Interviewer: The target is a YlzJ-like protein from Lysinibacillus, possibly just one domain of it. Its sequence is: MGRNLEQININFCEQNGDVIITYDINDSLAALIPNVGDVVNIDGNYRAVSERAFTYSPRTITVTIYLEEL

The starting antibody Fv is: VH: DVKLQESGGGSVKLGGSLKLSCVVSGFDVNENLMSWVRQTPEKRLELVAVIAPQSLIMYYPDNVKGRFTISRDNAENTLYLQMSSLKSEDTALYYCARLNYLDASFDYWGQGTSVTVSS VL: DIQLTQSPASLAVSLGQRATISCRASQSLSDDDYSLLHWYQHKPGQPPKLLIKYASELESGVPARFSGSGSGTDFTLNIHPVEEEDTATYYCQHILELPFTFGGGTKLEIK

Modelled complex:
């Protein structure tokens, strides 16, 4: 039985859906998930969040963050 | 081994500005949630700022929002806290700390740098 | 914001006895089987140190004389037997949501 609290899976993706990077956060940190219009720094490249998609499964929520060029 | 080293503290007048630095070794600042936590003269601990990995998203409690800015320099593996419009209640020992994103604990801390705001 | 009230504010305990420190939350910190509360030790001249996660899970390297219990809004840190090196201020921290807040601290002294 896992002892970690509910986790949110976060995928940062290109517009075509290719995953750039993924990680989990404790759901208590959900306020740190970027919103549409926020700017993020991926490996020194600044990108804007164009869309957020949510995938619900029995045990997890996955947030997919689609990135566009600035 | 992990080491977090703060610097930049000192005395500053009300309304003034100060920039704190935290040089990190043993892990990559860009890959981790990083934070500043302060200890007041009354020995209370208060979260001051959080910066998310791989992003420019930052979180600030209301009492410092708009006055403090957390940032990082990935090339120097250094975390910053820019403080402005300083108030007497900002007098504290400021710690750089890593926030573990799996369990939300503050698992690594520096030694702290002292900030005194005087009239 | 969630308020954490620690009691007592200070505590003097004889060497080898039991120290009991309370933390009370303004709302429930229970999430299924987990209590969303951590304990820290802050010794003079040193940075704070994580002792206990999720109310009861000892962090690696923490002596077994430290233990935590509680659920809902009421939590306890116990130190038994108390040793000279345990002189410190102890803080609880919730992790329900940002901003994470700390209790006001409990100063433990060995008399």
């Amino acid at each position: 039985m896992g002892r970690n609290l509910e986790q949110i899976n976060i995928n940062f993706c290109e517009q075509n859906g290719d995953v750039i990077i993924t990680y989990d956060i404790n759901d208590s940190l959900a306020a740190l998930i970027p919103n549409v219009g926020d700017v993020v720094n991926i490996d020194g490249n600044y990108r804007a969040v164009s869309e957020r998609a949510f995938t619900y499964s029995p045990r997890t929520i996955t947030v997919t963050i689609y990135l566009e060029e600035l | 081994d992990v080491k977090l080293q703060e610097s930049g503290g000192g005395s500053v007048k009300l309304g003034g500005s100060l920039k704190l630095s935290c040089v990190v070794s043993g892990f990559d600042v860009n890959e981790n949630l990083m934070s500043w936590v302060r200890q007041t003269p009354e020995k209370r601990l208060e979260l001051v700022a959080v910066i998310a990995p791989q992003s420019l998203i930052m979180y600030y409690p209301d009492n410092v929002k708009g006055r403090f800015t957390i940032s990082r320099d990935n090339a120097e593996n250094t975390l910053y806290l820019q403080m402005s419009s300083l108030k007497s209640e900002d007098t504290a020992l400021y710690y750089c700390a890593r926030l573990n994103y799996l369990d939300a604990s503050f698992d690594y801390w520096g030694q702290g740098t002292s900030v005194t705001v005087s009239s | 914001d969630i308020q954490l009230t620690q009691s007592p504010a200070s505590l003097a305990v004889s060497l080898g006895q039991r120290a009991t420190i309370s933390c009370r939350a303004s709302q429930s910190l229970s999430d299924d089987d987990y209590s969303l509360l951590h304990w820290y030790q802050h010794k003079p001249g040193q940075p704070p140190k994580l002792l206990i996660k999720y109310a009861s899970e000892l962090e690696s390297g923490v002596p077994a004389r430290f233990s935590g219990s509680g659920s809902g809004t009421d939590f306890t840190l116990n130190i038994h037997p108390v040793e000279e090196e345990d002189t410190a201020t102890y803080y609880c921290q919730h992790i329900l949501e940002l901003p994470f807040t700390f209790g006001g601290g409990t100063k433990l002294e060995i008399k």

Where is the site?

Designer: It spans several strands, a short helix around L32 and neighboring loops. Numbering is sequential along each chain; H: and L: mark the antibody's heavy and light chains, and target residues have no prefix. All structures and binding effects here are computed, not measured.

Interviewer: The starting design is our reference. What does H:L102Y, in CDR-H3, do?

Designer: Predicted binding is essentially unchanged, so the reference stays. Tyrosine adds contact with D24, but both residues hydrogen-bond to Q7 and N26 through their backbone.

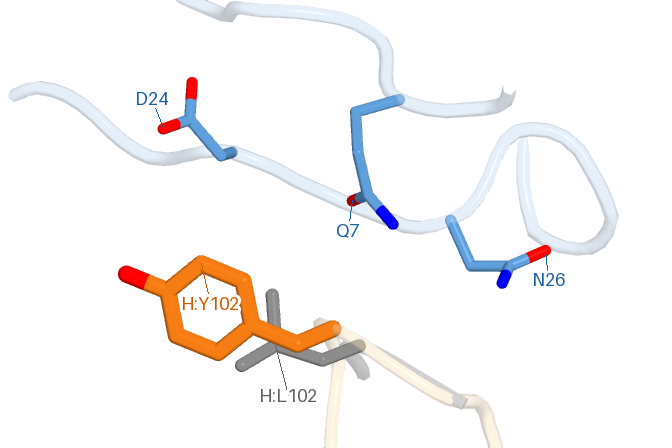
H:L102Y near Q7, D24 and N26, with the old side chain gray, the new one orange and target residues blue. Each close-up shows one of several predicted models, with close polar atoms joined by dashes; the text goes by what most predictions agree on, which may be fewer bonds.

Interviewer: What about H:P53L and H:S55L in CDR-H2, with H:L102S?

Designer: The mutant is computed to be neutral. H:L53 loses proline's contact with Y23, H:L55 gains F12 and V40, and H:S102 keeps the backbone bonds. Gains and losses may cancel.

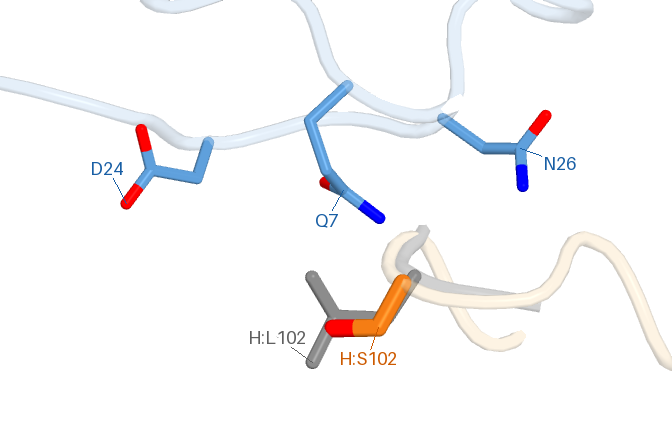
H:L102S with Q7, D24 and N26.

Interviewer: And L:Y34G, in CDR-L1?

Designer: Expected affinity hardly moves. Tyrosine's hydrogen bonds to the G2 and R3 backbone disappear, along with its packing against R3 and L5, suggesting that this grip contributes little.

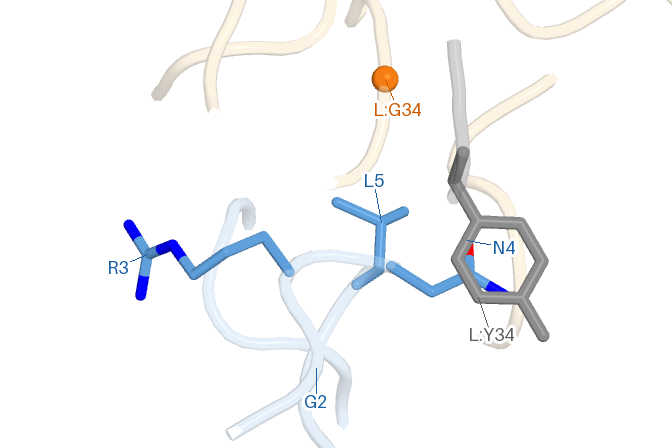
L:Y34G beside target residues G2 to L5.

Interviewer: L:Y34N together with L:L36G?

Designer: The modelled interaction holds level. Asparagine trades tyrosine's contacts for a hydrogen bond to E6, while L:36 has no steady partner before or after.

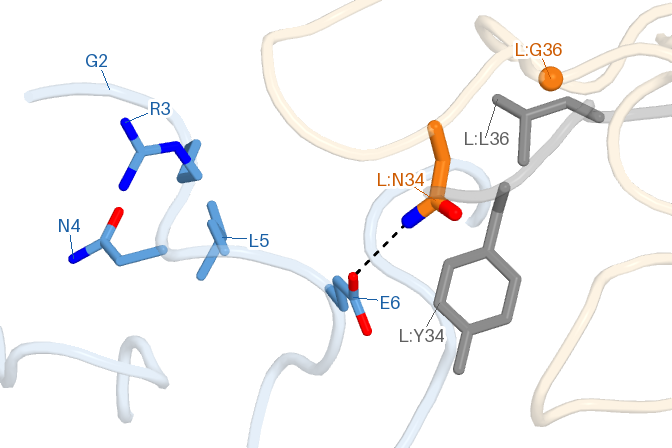
L:Y34N and L:L36G beside target residues G2 to E6.

Interviewer: How about H:L99Y, L:Y34R and L:I95R?

Designer: That combination is computed to be unfavorable, and is dropped. Originally H:L99 grazes L29 and the L:I95 backbone bonds to S28. The mutant cannot be placed reliably, so neither new contacts nor a culprit can be identified.

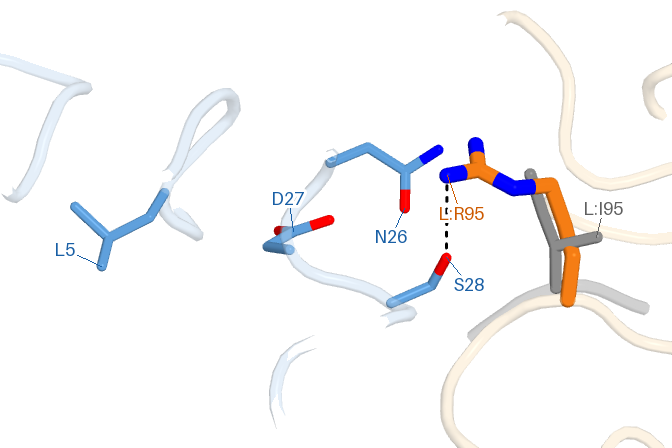
L:I95R with L5, N26, D27 and S28.

Interviewer: What happens with H:Q54F, in CDR-H2?

Designer: The modelled interaction gets stronger, making this the reference. Glutamine lies against I21; phenylalanine reaches F12, I21 and Y23, and its backbone hydrogen-bonds to that of N41. The ring probably suits this hydrophobic patch better than a polar amide.

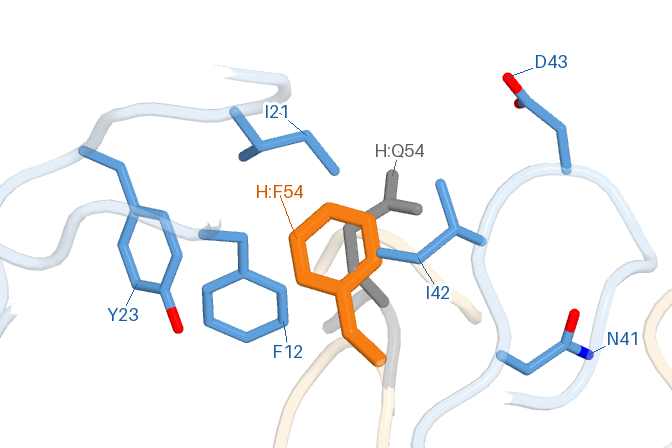
H:Q54F among F12, I21, Y23 and N41.

Interviewer: L:E97D, in CDR-L3?

Designer: It makes no appreciable predicted difference and is left out. Either acid only brushes S28.

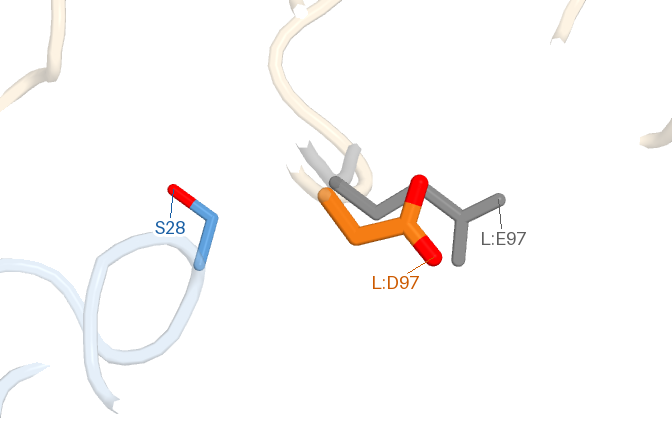
L:E97D beside S28.

Interviewer: And H:F54N?

Designer: This is expected to reduce affinity, so phenylalanine stays. No dependable binding arrangement emerges, but a small amide plausibly cannot replace the ring against F12, I21 and Y23.

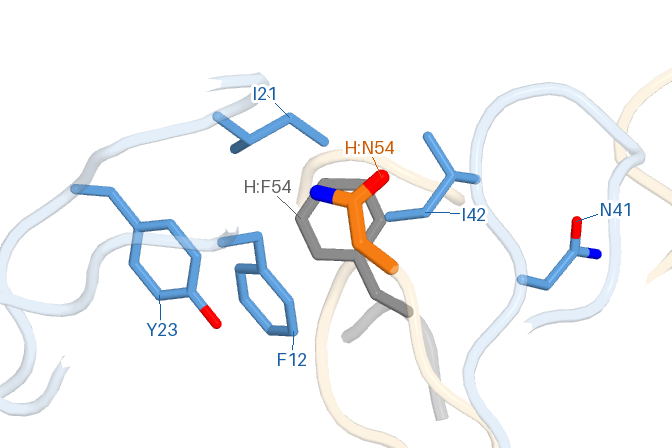
H:F54N with F12, I21, Y23 and N41.

Interviewer: What of H:I57R in CDR-H2, paired with H:L102Y?

Designer: The modelled interaction gets much stronger, and both enter the reference. Isoleucine rests against L32, P34 and D38. Arginine keeps L32, hydrogen-bonds to the I33 backbone and forms a salt bridge with D38, fitting a spot that is partly nonpolar, partly acidic. H:Y102 keeps the backbone bonds and now leans on Q7 rather than D24. This mutant alone cannot divide the credit.

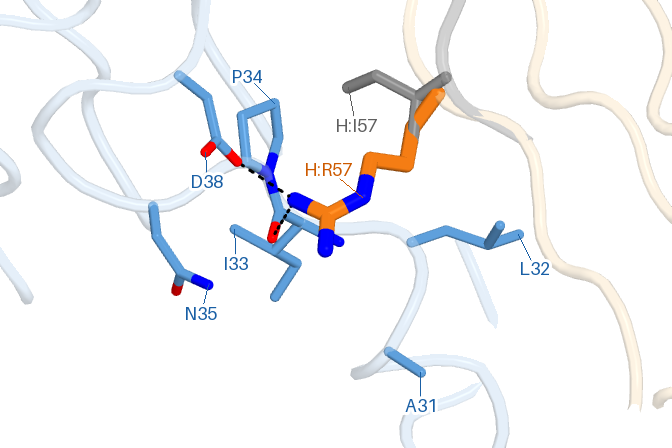
H:I57R near L32, I33, P34 and D38, with the old binder laid onto the new pose.

Interviewer: L:L36F, in CDR-L1?

Designer: Computed binding stays about the same, so leucine remains. The ring reaches E6, which leucine does not, while H:Y101 loses contact with D24.

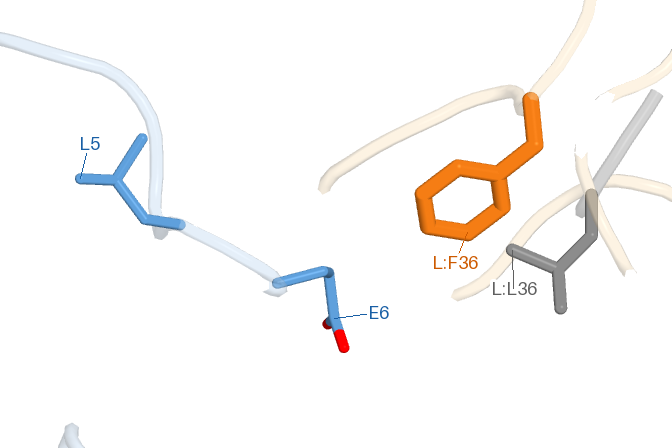
L:L36F with L5 and E6.

Interviewer: H:M58K, in CDR-H2?

Designer: That replacement is expected to enhance affinity and joins the reference. The contacts don't explain it, since both residues merely skim L32. Added positive charge may suit this acidic target.

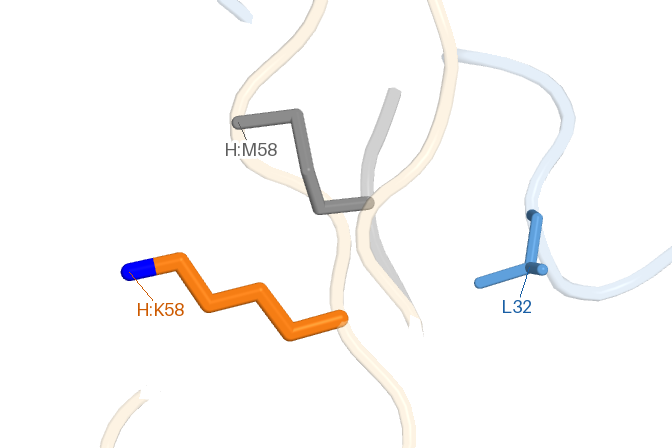
H:M58K beside L32.

Interviewer: What about H:Y102L with L:Y34D?

Designer: The pair is computed to be strongly unfavorable and is discarded. Yet H:L102 retains tyrosine's contacts with Q7, D24 and N26, and L:D34 adds a salt bridge to the existing R3 contact. The contacts offer no clear cause.

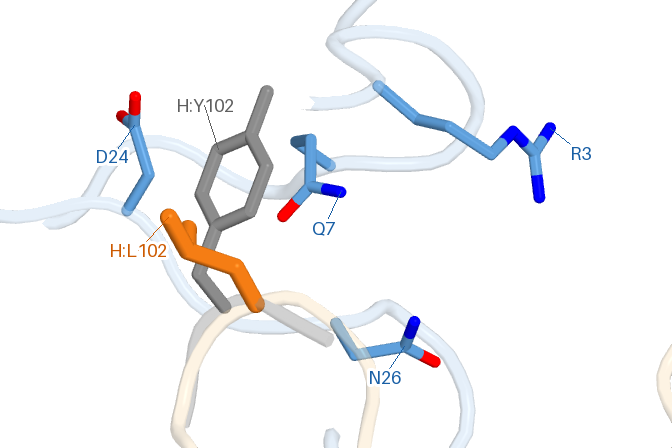
H:Y102L with R3, Q7, D24 and N26.

Interviewer: And L:Y34R alone?

Designer: The predicted effect is negligible, so tyrosine stays. Contact with R3 gives way to a salt bridge with E6, again suggesting a tolerant position.

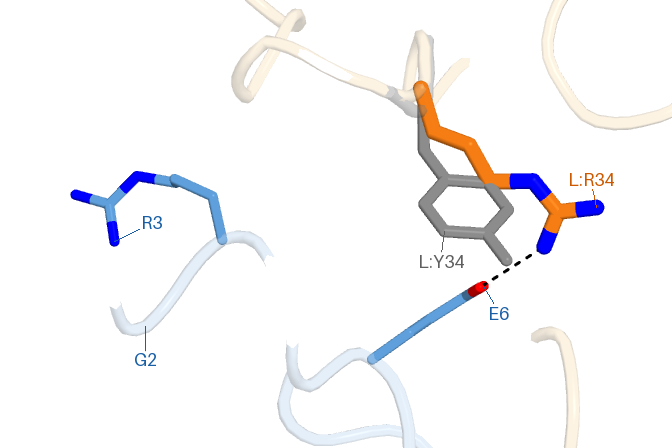
L:Y34R with G2, R3 and E6.

Interviewer: How does H:R57V fare?

Designer: The modelled interaction gets weaker, and arginine is kept. Valine touches L32 and P34 but loses the I33 hydrogen bond and D38 salt bridge, which supports a role for those polar contacts.

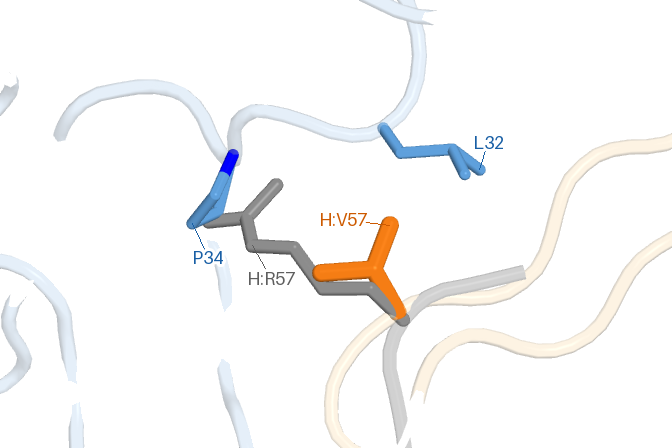
H:R57V near L32 and P34, with the old binder laid onto the new pose.

Interviewer: H:Y102L by itself?

Designer: It is expected to reduce affinity sharply, so tyrosine remains. Leucine keeps D24 and the N26 bond but loses Q7, and H:A104 slips off N26. This replacement could account for the drop seen alongside L:Y34D, although Q7 contact survives there. Since leucine and tyrosine tie in the starting design, the ring's value apparently depends on the surrounding interface.

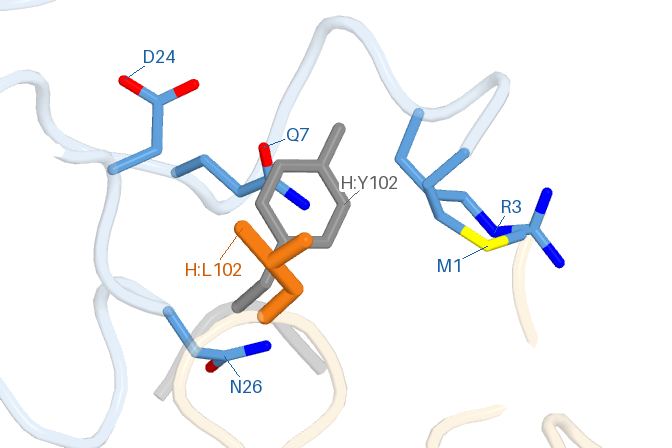
H:Y102L with Q7, D24 and N26.

Interviewer: What about H:L33V in CDR-H1, with H:P53I and H:L56F in CDR-H2?

Designer: Together they are computed to be favorable and become the reference. H:V33 settles against L32, which leucine only grazes, and H:I53 retains proline's Y23 contact. H:F56 turns a slight touch of V39 into packing against V39 and Y46. Nearby, H:F54 gains I42 and H:N30 gains N41. Broader hydrophobic coverage may explain the gain, but no single replacement can be credited.

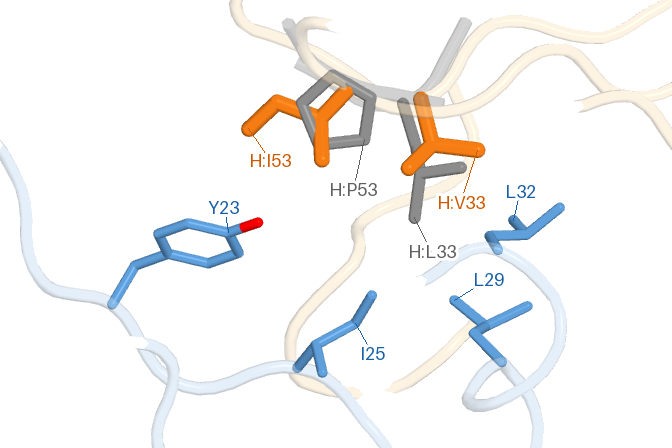
H:L33V and H:P53I with Y23, I25, L29 and L32.

Interviewer: Which design is best overall?

Designer: That mutant, with far stronger predicted binding than the start and a confidently modelled interface. It carries H:L33V, H:P53I, H:Q54F, H:L56F, H:I57R, H:M58K and H:L102Y, with the light chain unchanged: VH: DVKLQESGGGSVKLGGSLKLSCVVSGFDVNENVMSWVRQTPEKRLELVAVIAIFSFRKYYPDNVKGRFTISRDNAENTLYLQMSSLKSEDTALYYCARLNYYDASFDYWGQGTSVTVSS VL: DIQLTQSPASLAVSLGQRATISCRASQSLSDDDYSLLHWYQHKPGQPPKLLIKYASELESGVPARFSGSGSGTDFTLNIHPVEEEDTATYYCQHILELPFTFGGGTKLEIK

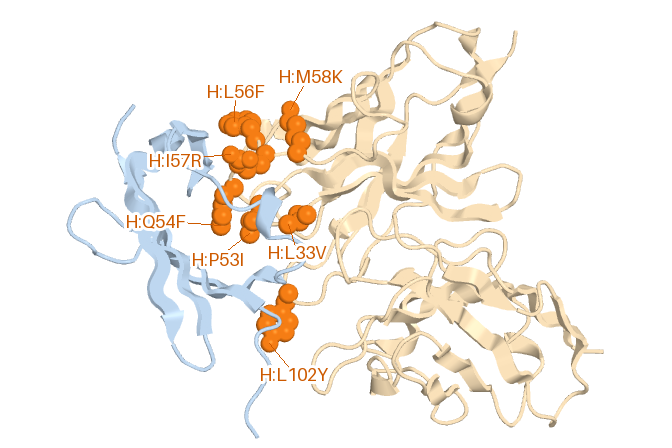
The final complex, target pale blue and binder pale orange, with side chains that differ from the start as orange spheres.

Interviewer: So what does this target want from a binder?

Designer: The predictions favor an aromatic ring at H:54 against F12, I21 and Y23, arginine at H:57 facing D38, and, in that setting, tyrosine at H:102 beside Q7 and D24. They also favor lysine at H:58, for unclear reasons, and the hydrophobic trio H:V33, H:I53 and H:F56 as a group. H:Y101 along Y23 to N26, and L:L98 and L:F100 at L29, complete the core, though they are untested.

The light-chain replacements tried offer no predicted gain, even with new salt bridges. Avoid a small polar residue at H:54, valine at H:57, a return to leucine at H:102, and the combination of H:L99Y, L:Y34R and L:I95R.